# Antibody recognition of a YCII-related protein

A methionine projected from a helix of the target, a YCII-related domain-containing protein from Deinococcus, into the aromatic side chains of an antibody Fv. All structures and effects described here came from computation, not experiment.

Target: MSQHFVIHYVPGPAWLPNHPVFEQPLQPHLAYITQLHHQGVVLAGGPYTDNSGGLVILQPTTREAAQMVILNDPAIIPGIMTASANPWYSVFNGLPQAVNAKRRLGLEAGVAE

Starting Fv: VH: QVQLVQSGAEVKKPGSSVKVSCKASGGTLNVYAISWVRQAPGQGLEWMGWIFSTLGLKNYAQKFQGRVIITADESSNTAYMELNSLKSEDTAVYYCAKHDFIPDPSDPNILTPVLAIWGQGTMVTVSS VL: DIVLTQTPLSLPVSLGDQASISCRSSQSILFYNGNDFLHWYLQKPGQSPKLLIYKVSNRYSGVPDRFSGSGSGTDFTLKISRVEAEDLGVYFCSQLGPGGRTTFGAGTKLELK

This is the structural model for those sequences.
């Protein structure tokens, strides 16, 4: 049965203490999530503003697929973050495109190139 | 019950290529992670790579990087493994295997991937 | 890449014997949330491999309780409490790590004396 999944990211053992998310060595992770977003696998995502982690929302898929997204994530492999996935109902959905957040993360087209 | 049926045995010359097929029945290939594993005569198992086509994810073992191409055709429910620049040491039985994902009883959000369903194997012989 | 070293490579037994097979990894295989994705397979002559034990100690469906697995970190063991004729064949340990990458041990042939 296909469902939306939320991937919850939290700091892991290799997280740099007292540094904000933007100063973590997460550039390969950002490239990975950006590619999945371009492919339509990731519908929405971003870091929490208090630097405690972040989330990613997937298109409807299986739990197996959601776990494979986590297992292939360059943030997980070196232990910078850990993650878990929960199925959820997308009862409310209306996020506008967050252009300012992309600029802060360097994900805006033409900036990241 | 998912079953994997592979293409028939092949005899190839050195320097050529082989493409082995793996057709799934009893389920849809695009929801599976499929690995390719080979076994030379009298030798152990050697993982070559895997694909999860609906995610656009694949990885290859370093030994085969640049020589192996793993693909899937969702319309025919078939995965493929192509091995290029064949050498005599590539003589082996080539298996496809589907991952099963087993829930952890203490945390159902953690799944253990295993190679649970295997094809019958395809013998590829490389000789001059 | 992680190397799995099995010992012994050949294990001659009489029916009814206890058998013990070792698998040692070149480095710790603790991965996602501290999980050891270490598995054991049996391959009988002319057949495809079949899963016996997953995640160190869990018997797969239909596997008799005479099979048990143990270990952690780098050292893992498969035990057969009373060998039966149907248990003869080659046993492989395997591990799955980051990016879904899998390696196998060289195998242990369980055979009659």
């Amino acid at each position: 049965m296909s469902q939306h999944f939320v991937i919850h990211y939290v700091p892991g053992p290799a997280w740099l203490p007292n540094h904000p998310v933007f100063e973590q060595p997460l550039q390969p992770h950002l490239a990975y999530i950006t590619q999945l977003h371009h492919q339509g696998v990731v519908l929405a995502g971003g870091p929490y503003t208090d630097n405690s982690g972040g989330l990613v929302i997937l298109q409807p898929t299986t739990r197996e697929a959601a776990q494979m997204v986590i297992l292939n994530d360059p943030a997980i492999i070196p232990g910078i973050m850990t993650a878990s996935a929960n199925p959820w109902y997308s009862v409310f959905n209306g996020l506008p495109q967050a252009v300012n957040a992309k600029r802060r993360l360097g994900l805006e087209a033409g900036v990241a190139e | 019950q998912v079953q994997l049926v592979q293409s028939g045995a092949e005899v190839k010359k050195p320097g050529s290529s082989v493409k082995v097929s793996c057709k799934a029945s009893g389920g849809t290939l695009n929801v599976y992670a499929i690995s390719w594993v080979r076994q030379a005569p009298g030798q152990g198992l050697e993982w070559m790579g895997w694909i999860f086509s609906t995610l656009g994810l694949k990885n290859y073992a370093q030994k085969f990087q640049g020589r192996v191409i793993i693909t899937a055709d969702e319309s025919s429910n078939t995965a493929y493994m192509e091995l290029n620049s064949l050498k005599s040491e590539d003589t082996a039985v080539y298996y496809c295997a589907k991952h099963d994902f087993i829930p952890d009883p203490s945390d159902p959000n953690i799944l253990t991937p295993v190679l649970a369903i295997w094809g019958q194997g395809t013998m590829v012989t490389v000789s001059s | 890449d992680i190397v799995l070293t099995q010992t012994p490579l050949s294990l001659p037994v009489s029916l009814g014997d206890q058998a013990s097979i070792s698998c040692r990894s070149s480095q710790s295989i603790l991965f996602y949330n501290g999980n050891d994705f270490l598995h054991w397979y049996l391959q009988k002559p002319g057949q495809s491999p079949k899963l016996l034990i997953y995640k160190v100690s869990n018997r797969y469906s239909g596997v008799p309780d005479r099979f048990s697995g143990s270990g952690s970190g780098t050292d893992f063991t498969l035990k057969i409490s009373r060998v039966e004729a149907e248990d003869l064949g080659v046993y492989f340990c395997s591990q799955l790590g980051p990016g879904g990458r899998t390696t196998f041990g060289a195998g242990t042939k369980l055979e009659l004396k």

With each chain numbered sequentially, that methionine was Met68, and it met VH Trp50, Phe52 and Phe101. Nearby, target Leu71 lay against VL Phe31 and Tyr32. This Fv was the first baseline.

## 1. VH 57 and VL 96

The variant with VH leucine 57 to methionine and VL leucine 96 to isoleucine was predicted to bind less avidly than the baseline. VH Leu57 had touched target Asn72, while VL Leu96 had no steady partner. No reliable pose emerged to explain the loss.

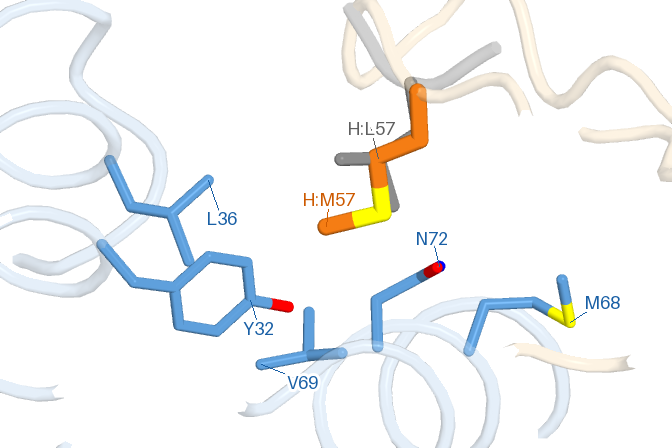
VH leucine 57 to methionine, with the old side chain gray, the new orange, and target residues including Tyr32 and Asn72 blue. Throughout, dashed lines are the polar contacts of just the one model drawn; the discussion ignores those that don't recur across predictions.

## 2. VH 52 and 59

The design with VH phenylalanine 52 to histidine and asparagine 59 to proline showed poorer predicted binding, and its placement was uncertain. The phenylalanine had covered target Ala65 and Met68. The asparagine had hydrogen-bonded to target Asn72, which a proline side chain cannot do.

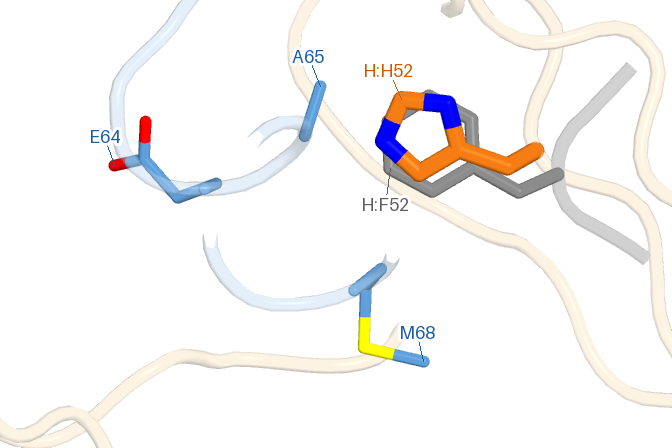
VH phenylalanine 52 to histidine, beside target Ala65 and Met68.

## 3. VH 101 and VL 31

With VH phenylalanine 101 to isoleucine and VL phenylalanine 31 to alanine, the Fv was expected to bind worse. The VH ring had met target Glu64 and Met68, and the VL ring Leu71. Lost nonpolar surface was a plausible cause, though the pose was unresolved.

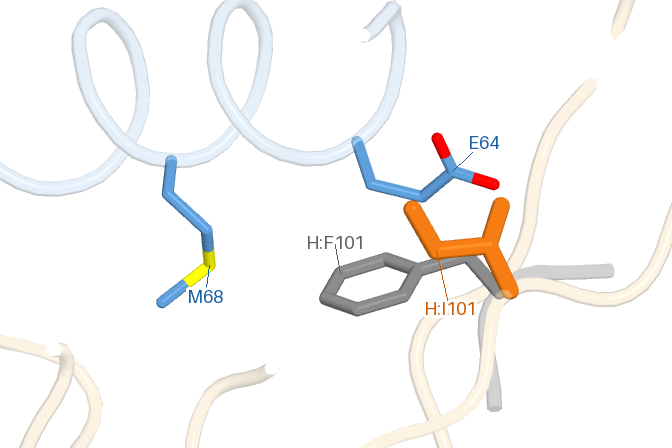
VH phenylalanine 101 to isoleucine, overlaid on the baseline pose near target Glu64 and Met68.

## 4. VH 54 and VL 100

VH threonine 54 to serine with VL glycine 100 to valine made for a far better predicted binder. Neither original residue had a steady contact. The serine grazed target Val41, while the valine packed against Met68 and Leu71. VH Pro113 also gained target Leu71, and VH Leu57 left target Asn72. The valine's hydrophobic packing seemed the likelier cause, but was not tested alone. Both mutations entered the baseline.

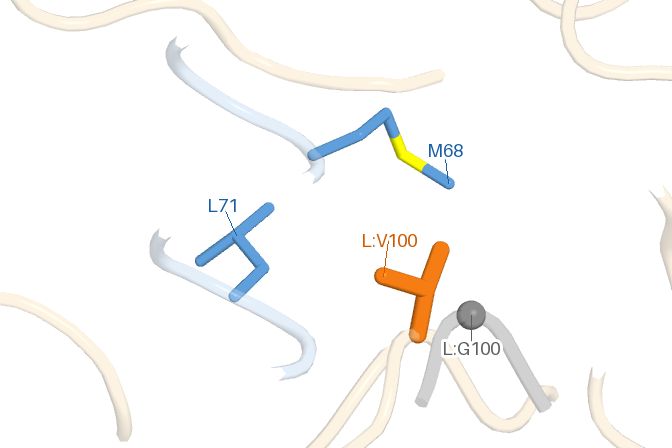
VL glycine 100 to valine, beside target Met68 and Leu71.

## 5. VH 101

The VH lysine variant, phenylalanine 101 to lysine, was predicted to bind far less avidly than the baseline. The ring had spanned target Glu64, Gln67 and Met68, whereas lysine kept only Glu64. VH Pro113 lost target Leu71, although VH Leu55 gained Met68. A complementary charge apparently could not replace the ring's packing.

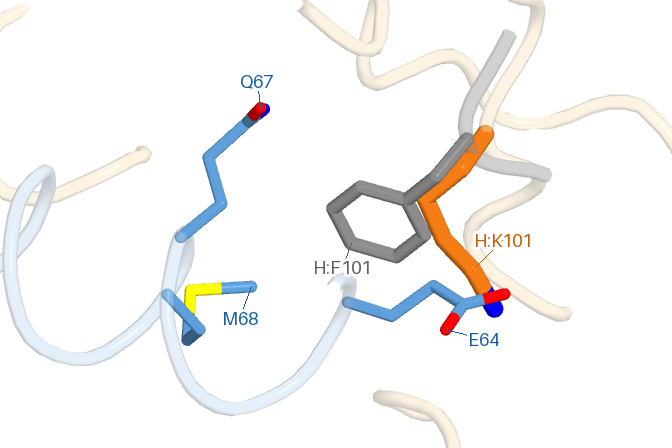
VH phenylalanine 101 to lysine, with target Glu64, Gln67 and Met68.

## 6. VH 50 and 57

The design with VH tryptophan 50 to threonine and leucine 57 to aspartate showed much poorer computed binding and no dependable pose. The tryptophan had lain against target Met68 and Asn72, and the leucine against target Tyr32. Smaller, polar groups probably covered these poorly.

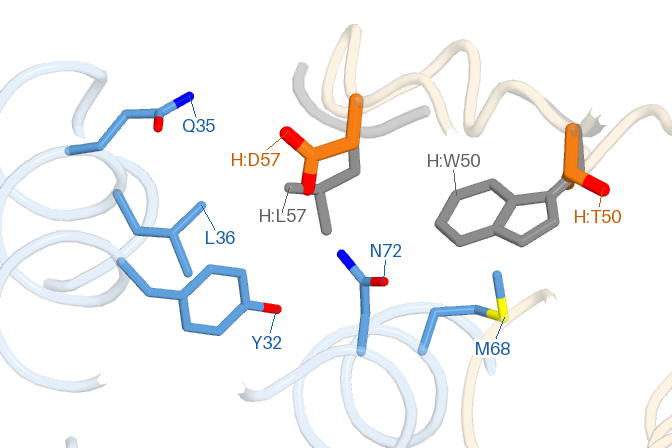
VH tryptophan 50 to threonine and leucine 57 to aspartate, overlaid on the baseline pose near target Tyr32, Met68 and Asn72.

## 7. VH 55 and VL 32

Given VH leucine 55 to serine and VL tyrosine 32 to phenylalanine, the Fv was expected to bind far worse. The leucine had contacted target Ala65 and Val69. The tyrosine had packed against target Ile70, Leu71 and Ala83, hydrogen-bonding to the Ala83 backbone. The new pose was uncertain, but losing either leucine's bulk or tyrosine's hydroxyl could have mattered.

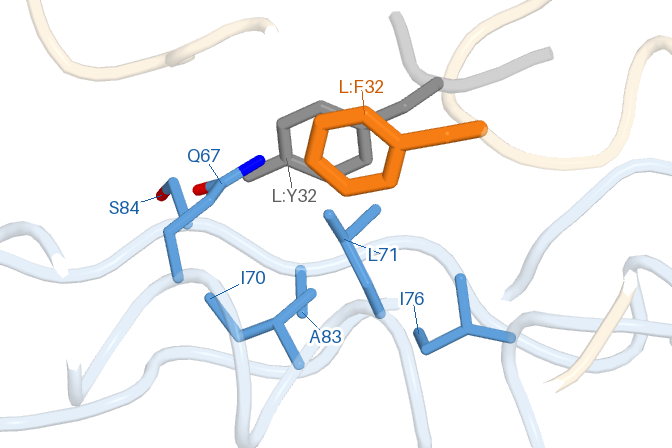
VL tyrosine 32 to phenylalanine, near target Ile70, Leu71 and Ala83.

## 8. VH 57 and 101

VH leucine 57 to glycine with phenylalanine 101 to tyrosine made for a much worse predicted binder, which could not be placed reliably. Glycine removed the side chain that met target Tyr32, and tyrosine added a hydroxyl to the ring that met target Met68. Their effects could not be separated.

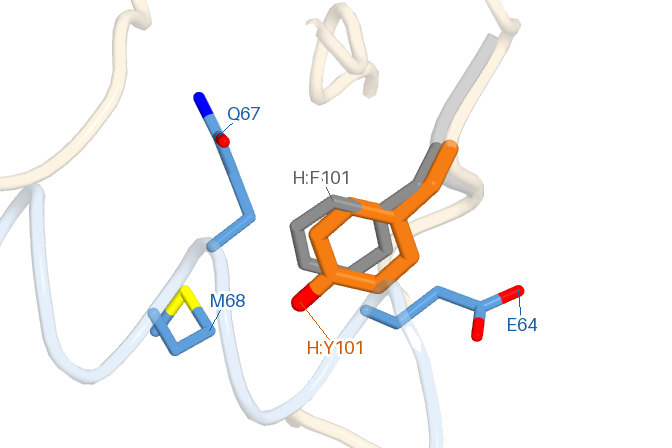
VH phenylalanine 101 to tyrosine, overlaid on the baseline pose near target Glu64, Gln67 and Met68.

## 9. VH 52 and VL 100

The variant with VH phenylalanine 52 to asparagine and VL valine 100 to serine was predicted to bind far less avidly than the baseline. Both original residues had touched target Met68. Polar replacements presumably suited its greasy side chain poorly, though no trustworthy pose emerged.

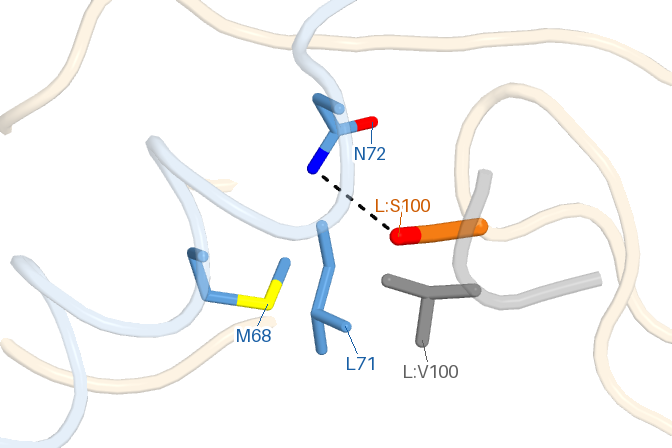
VL valine 100 to serine, near target Met68 and Leu71.

## 10. VH 101 and VL 98

The design with VH phenylalanine 101 to arginine and VL proline 98 to alanine showed much poorer modelled binding, with its geometry unsettled. Arginine may have failed to cover target Met68, as lysine had, but the proline's contact with target Ile77 was also at stake.

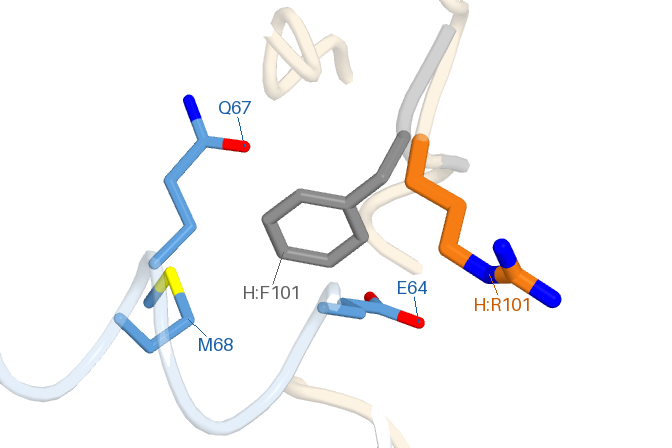
VH phenylalanine 101 to arginine, with target Glu64, Gln67 and Met68.

## 11. VH 33

With VH alanine 33 to leucine, the Fv was expected to bind better. Alanine had scarcely reached target Met68, whereas leucine packed against it, probably filling spare room beside the methionine. This single mutation joined the baseline.

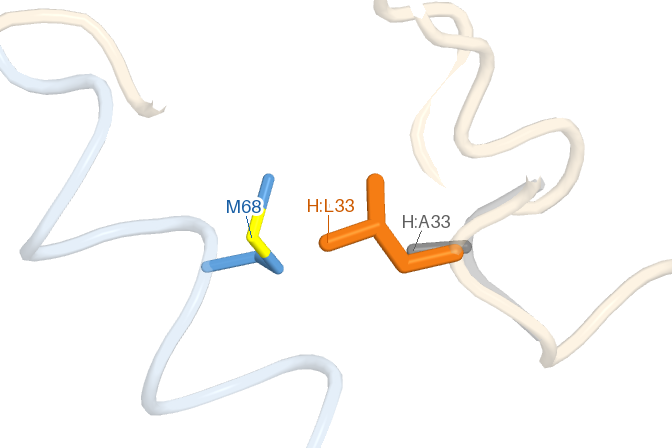
VH alanine 33 to leucine, beside target Met68.

## 12. VH 33 and VL 100

VH leucine 33 to aspartate with VL valine 100 to glycine made for a far worse predicted binder. Aspartate found no steady partner, and glycine only brushed target Leu71 and Asn72, so both positions released Met68. VH Phe101 also lost target Gln67. New contacts from VL Phe31 and Phe37 apparently did not compensate.

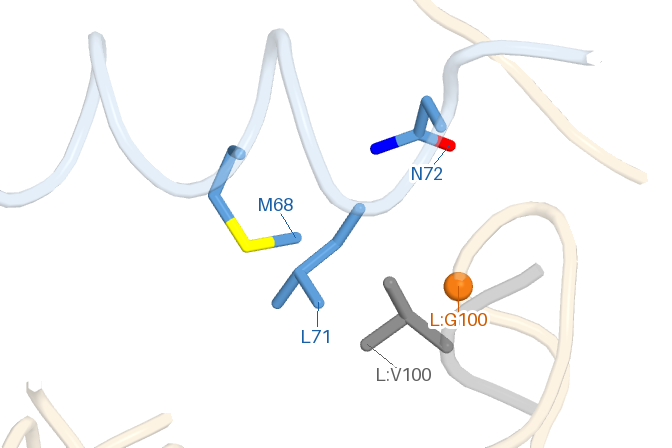
VL valine 100 to glycine, near target Met68, Leu71 and Asn72.

## 13. VH 55 and 56

The variant with VH leucine 55 to alanine and glycine 56 to aspartate was predicted to bind far less avidly than the baseline. Leucine's packing against target Val41, Ala65 and Val69 gave way to glancing contacts, and its backbone hydrogen bond to Gln39 disappeared. Aspartate bonded to Gln39, which glycine had only skimmed, but this seemingly could not offset the lost packing, which extended to VH Phe101 and Pro113.

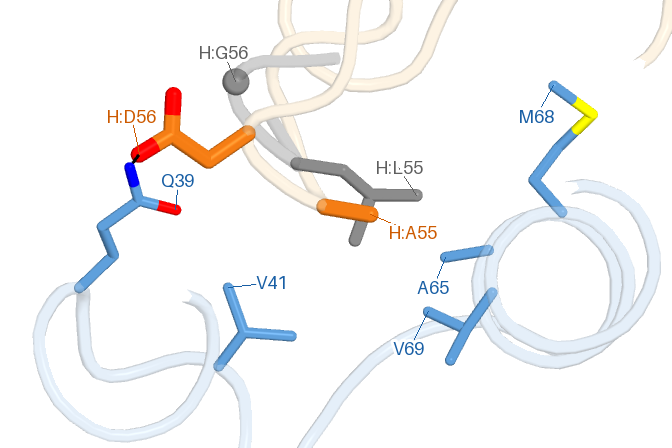
VH leucine 55 to alanine and glycine 56 to aspartate, near target Gln39, Val41 and Val69.

## 14. VH 101 and VL 99

The design with VH phenylalanine 101 to asparagine and VL glycine 99 to methionine showed much poorer computed binding. The methionine settled against target Asn72, but the asparagine kept only Glu64, losing Gln67 and Met68. The resemblance to lysine suggested that the missing ring contributed.

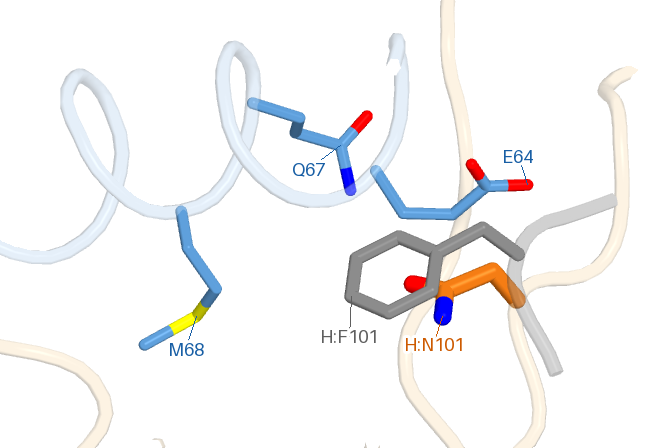
VH phenylalanine 101 to asparagine, with target Glu64, Gln67 and Met68.

## 15. VH 57 and VL 96

Given VH leucine 57 to methionine and VL leucine 96 to threonine, the Fv was expected to bind better, and both mutations entered the baseline. Methionine retained the contact with target Tyr32, and VL 96 still had no steady partner, so direct contacts explained little. VL Gly99 regained a backbone hydrogen bond to target Leu71, perhaps through a loop adjustment. Design 1 had carried the same methionine with a different companion and background.

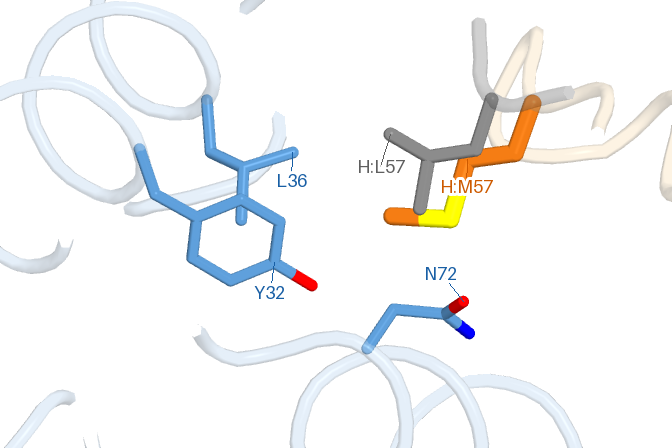
VH leucine 57 to methionine, near target Tyr32, Leu36 and Asn72.

## 16. VH 54 and VL 99

VH serine 54 to tyrosine with VL glycine 99 to threonine made for a worse predicted binder. Serine had grazed target Ala65, while tyrosine packed there and against Thr61. Threonine kept the backbone bond to target Leu71 and added Asn72. A hydrogen bond to target Arg63 passed from VH Asn109 to the VH Pro108 backbone. These contacts left the decline unexplained.

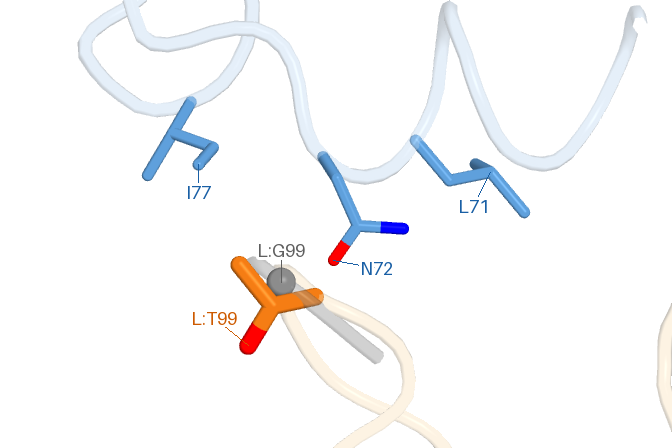
VL glycine 99 to threonine, near target Leu71, Asn72 and Ile77.

## 17. VH 55

The VH leucine 55 to tryptophan variant was predicted to bind less avidly than the baseline. Tryptophan kept target Val41 and Ala65 and added Gln59, Thr61 and Val69, while VH Met57 shifted from target Tyr32 to Met68. The bulky ring may have disturbed its neighbours' fit.

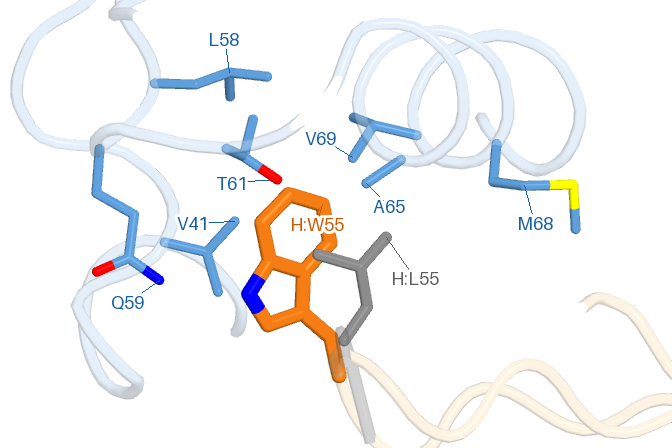
VH leucine 55 to tryptophan, near target Val41, Gln59, Thr61 and Ala65.

## What the target favored

Design 15 was the best overall, with far better predicted binding than the start and a confidently modelled interface. It carried VH Leu33, Ser54 and Met57, and VL Thr96 and Val100.

Final Fv: VH: QVQLVQSGAEVKKPGSSVKVSCKASGGTLNVYLISWVRQAPGQGLEWMGWIFSSLGMKNYAQKFQGRVIITADESSNTAYMELNSLKSEDTAVYYCAKHDFIPDPSDPNILTPVLAIWGQGTMVTVSS VL: DIVLTQTPLSLPVSLGDQASISCRSSQSILFYNGNDFLHWYLQKPGQSPKLLIYKVSNRYSGVPDRFSGSGSGTDFTLKISRVEAEDLGVYFCSQTGPGVRTTFGAGTKLELK

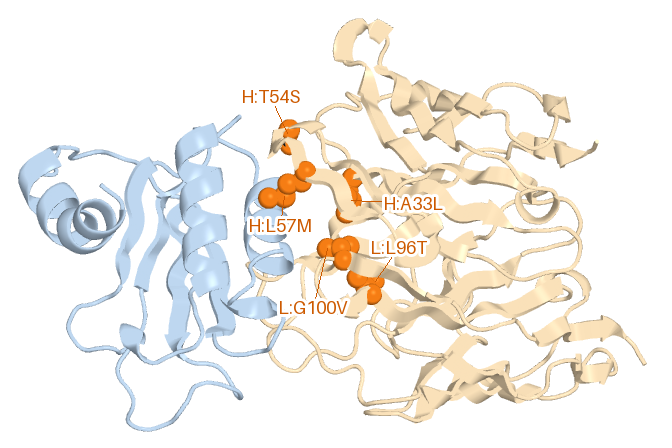
The final complex, with the target pale blue, the binder pale orange, and side chains differing from the start as orange spheres.

The predictions favored a nonpolar enclosure for target Met68, with aromatic rings at VH 50, 52 and 101, leucine at VH 33 and valine at VL 100. That valine also covered target Leu71, alongside VL Phe31, VL Tyr32 and VH Pro113. Medium-sized hydrophobic residues suited VH 55 and 57. Hydrogen bonds surrounded this core, from VL Tyr32 and Gly99 to the target backbone, and from VH Asn109 and the VH Leu111 backbone to target Arg63 and Gln67, respectively.

The predictions disfavored small, polar or charged replacements around Met68, even lysine beside target Glu64. They also disfavored tryptophan at VH 55 and the joint enlargement of VH 54 and VL 99, despite added contacts. Because most mutations came in pairs, the clearest preferences were those tested singly: leucine at VH 33 and 55, and phenylalanine at VH 101.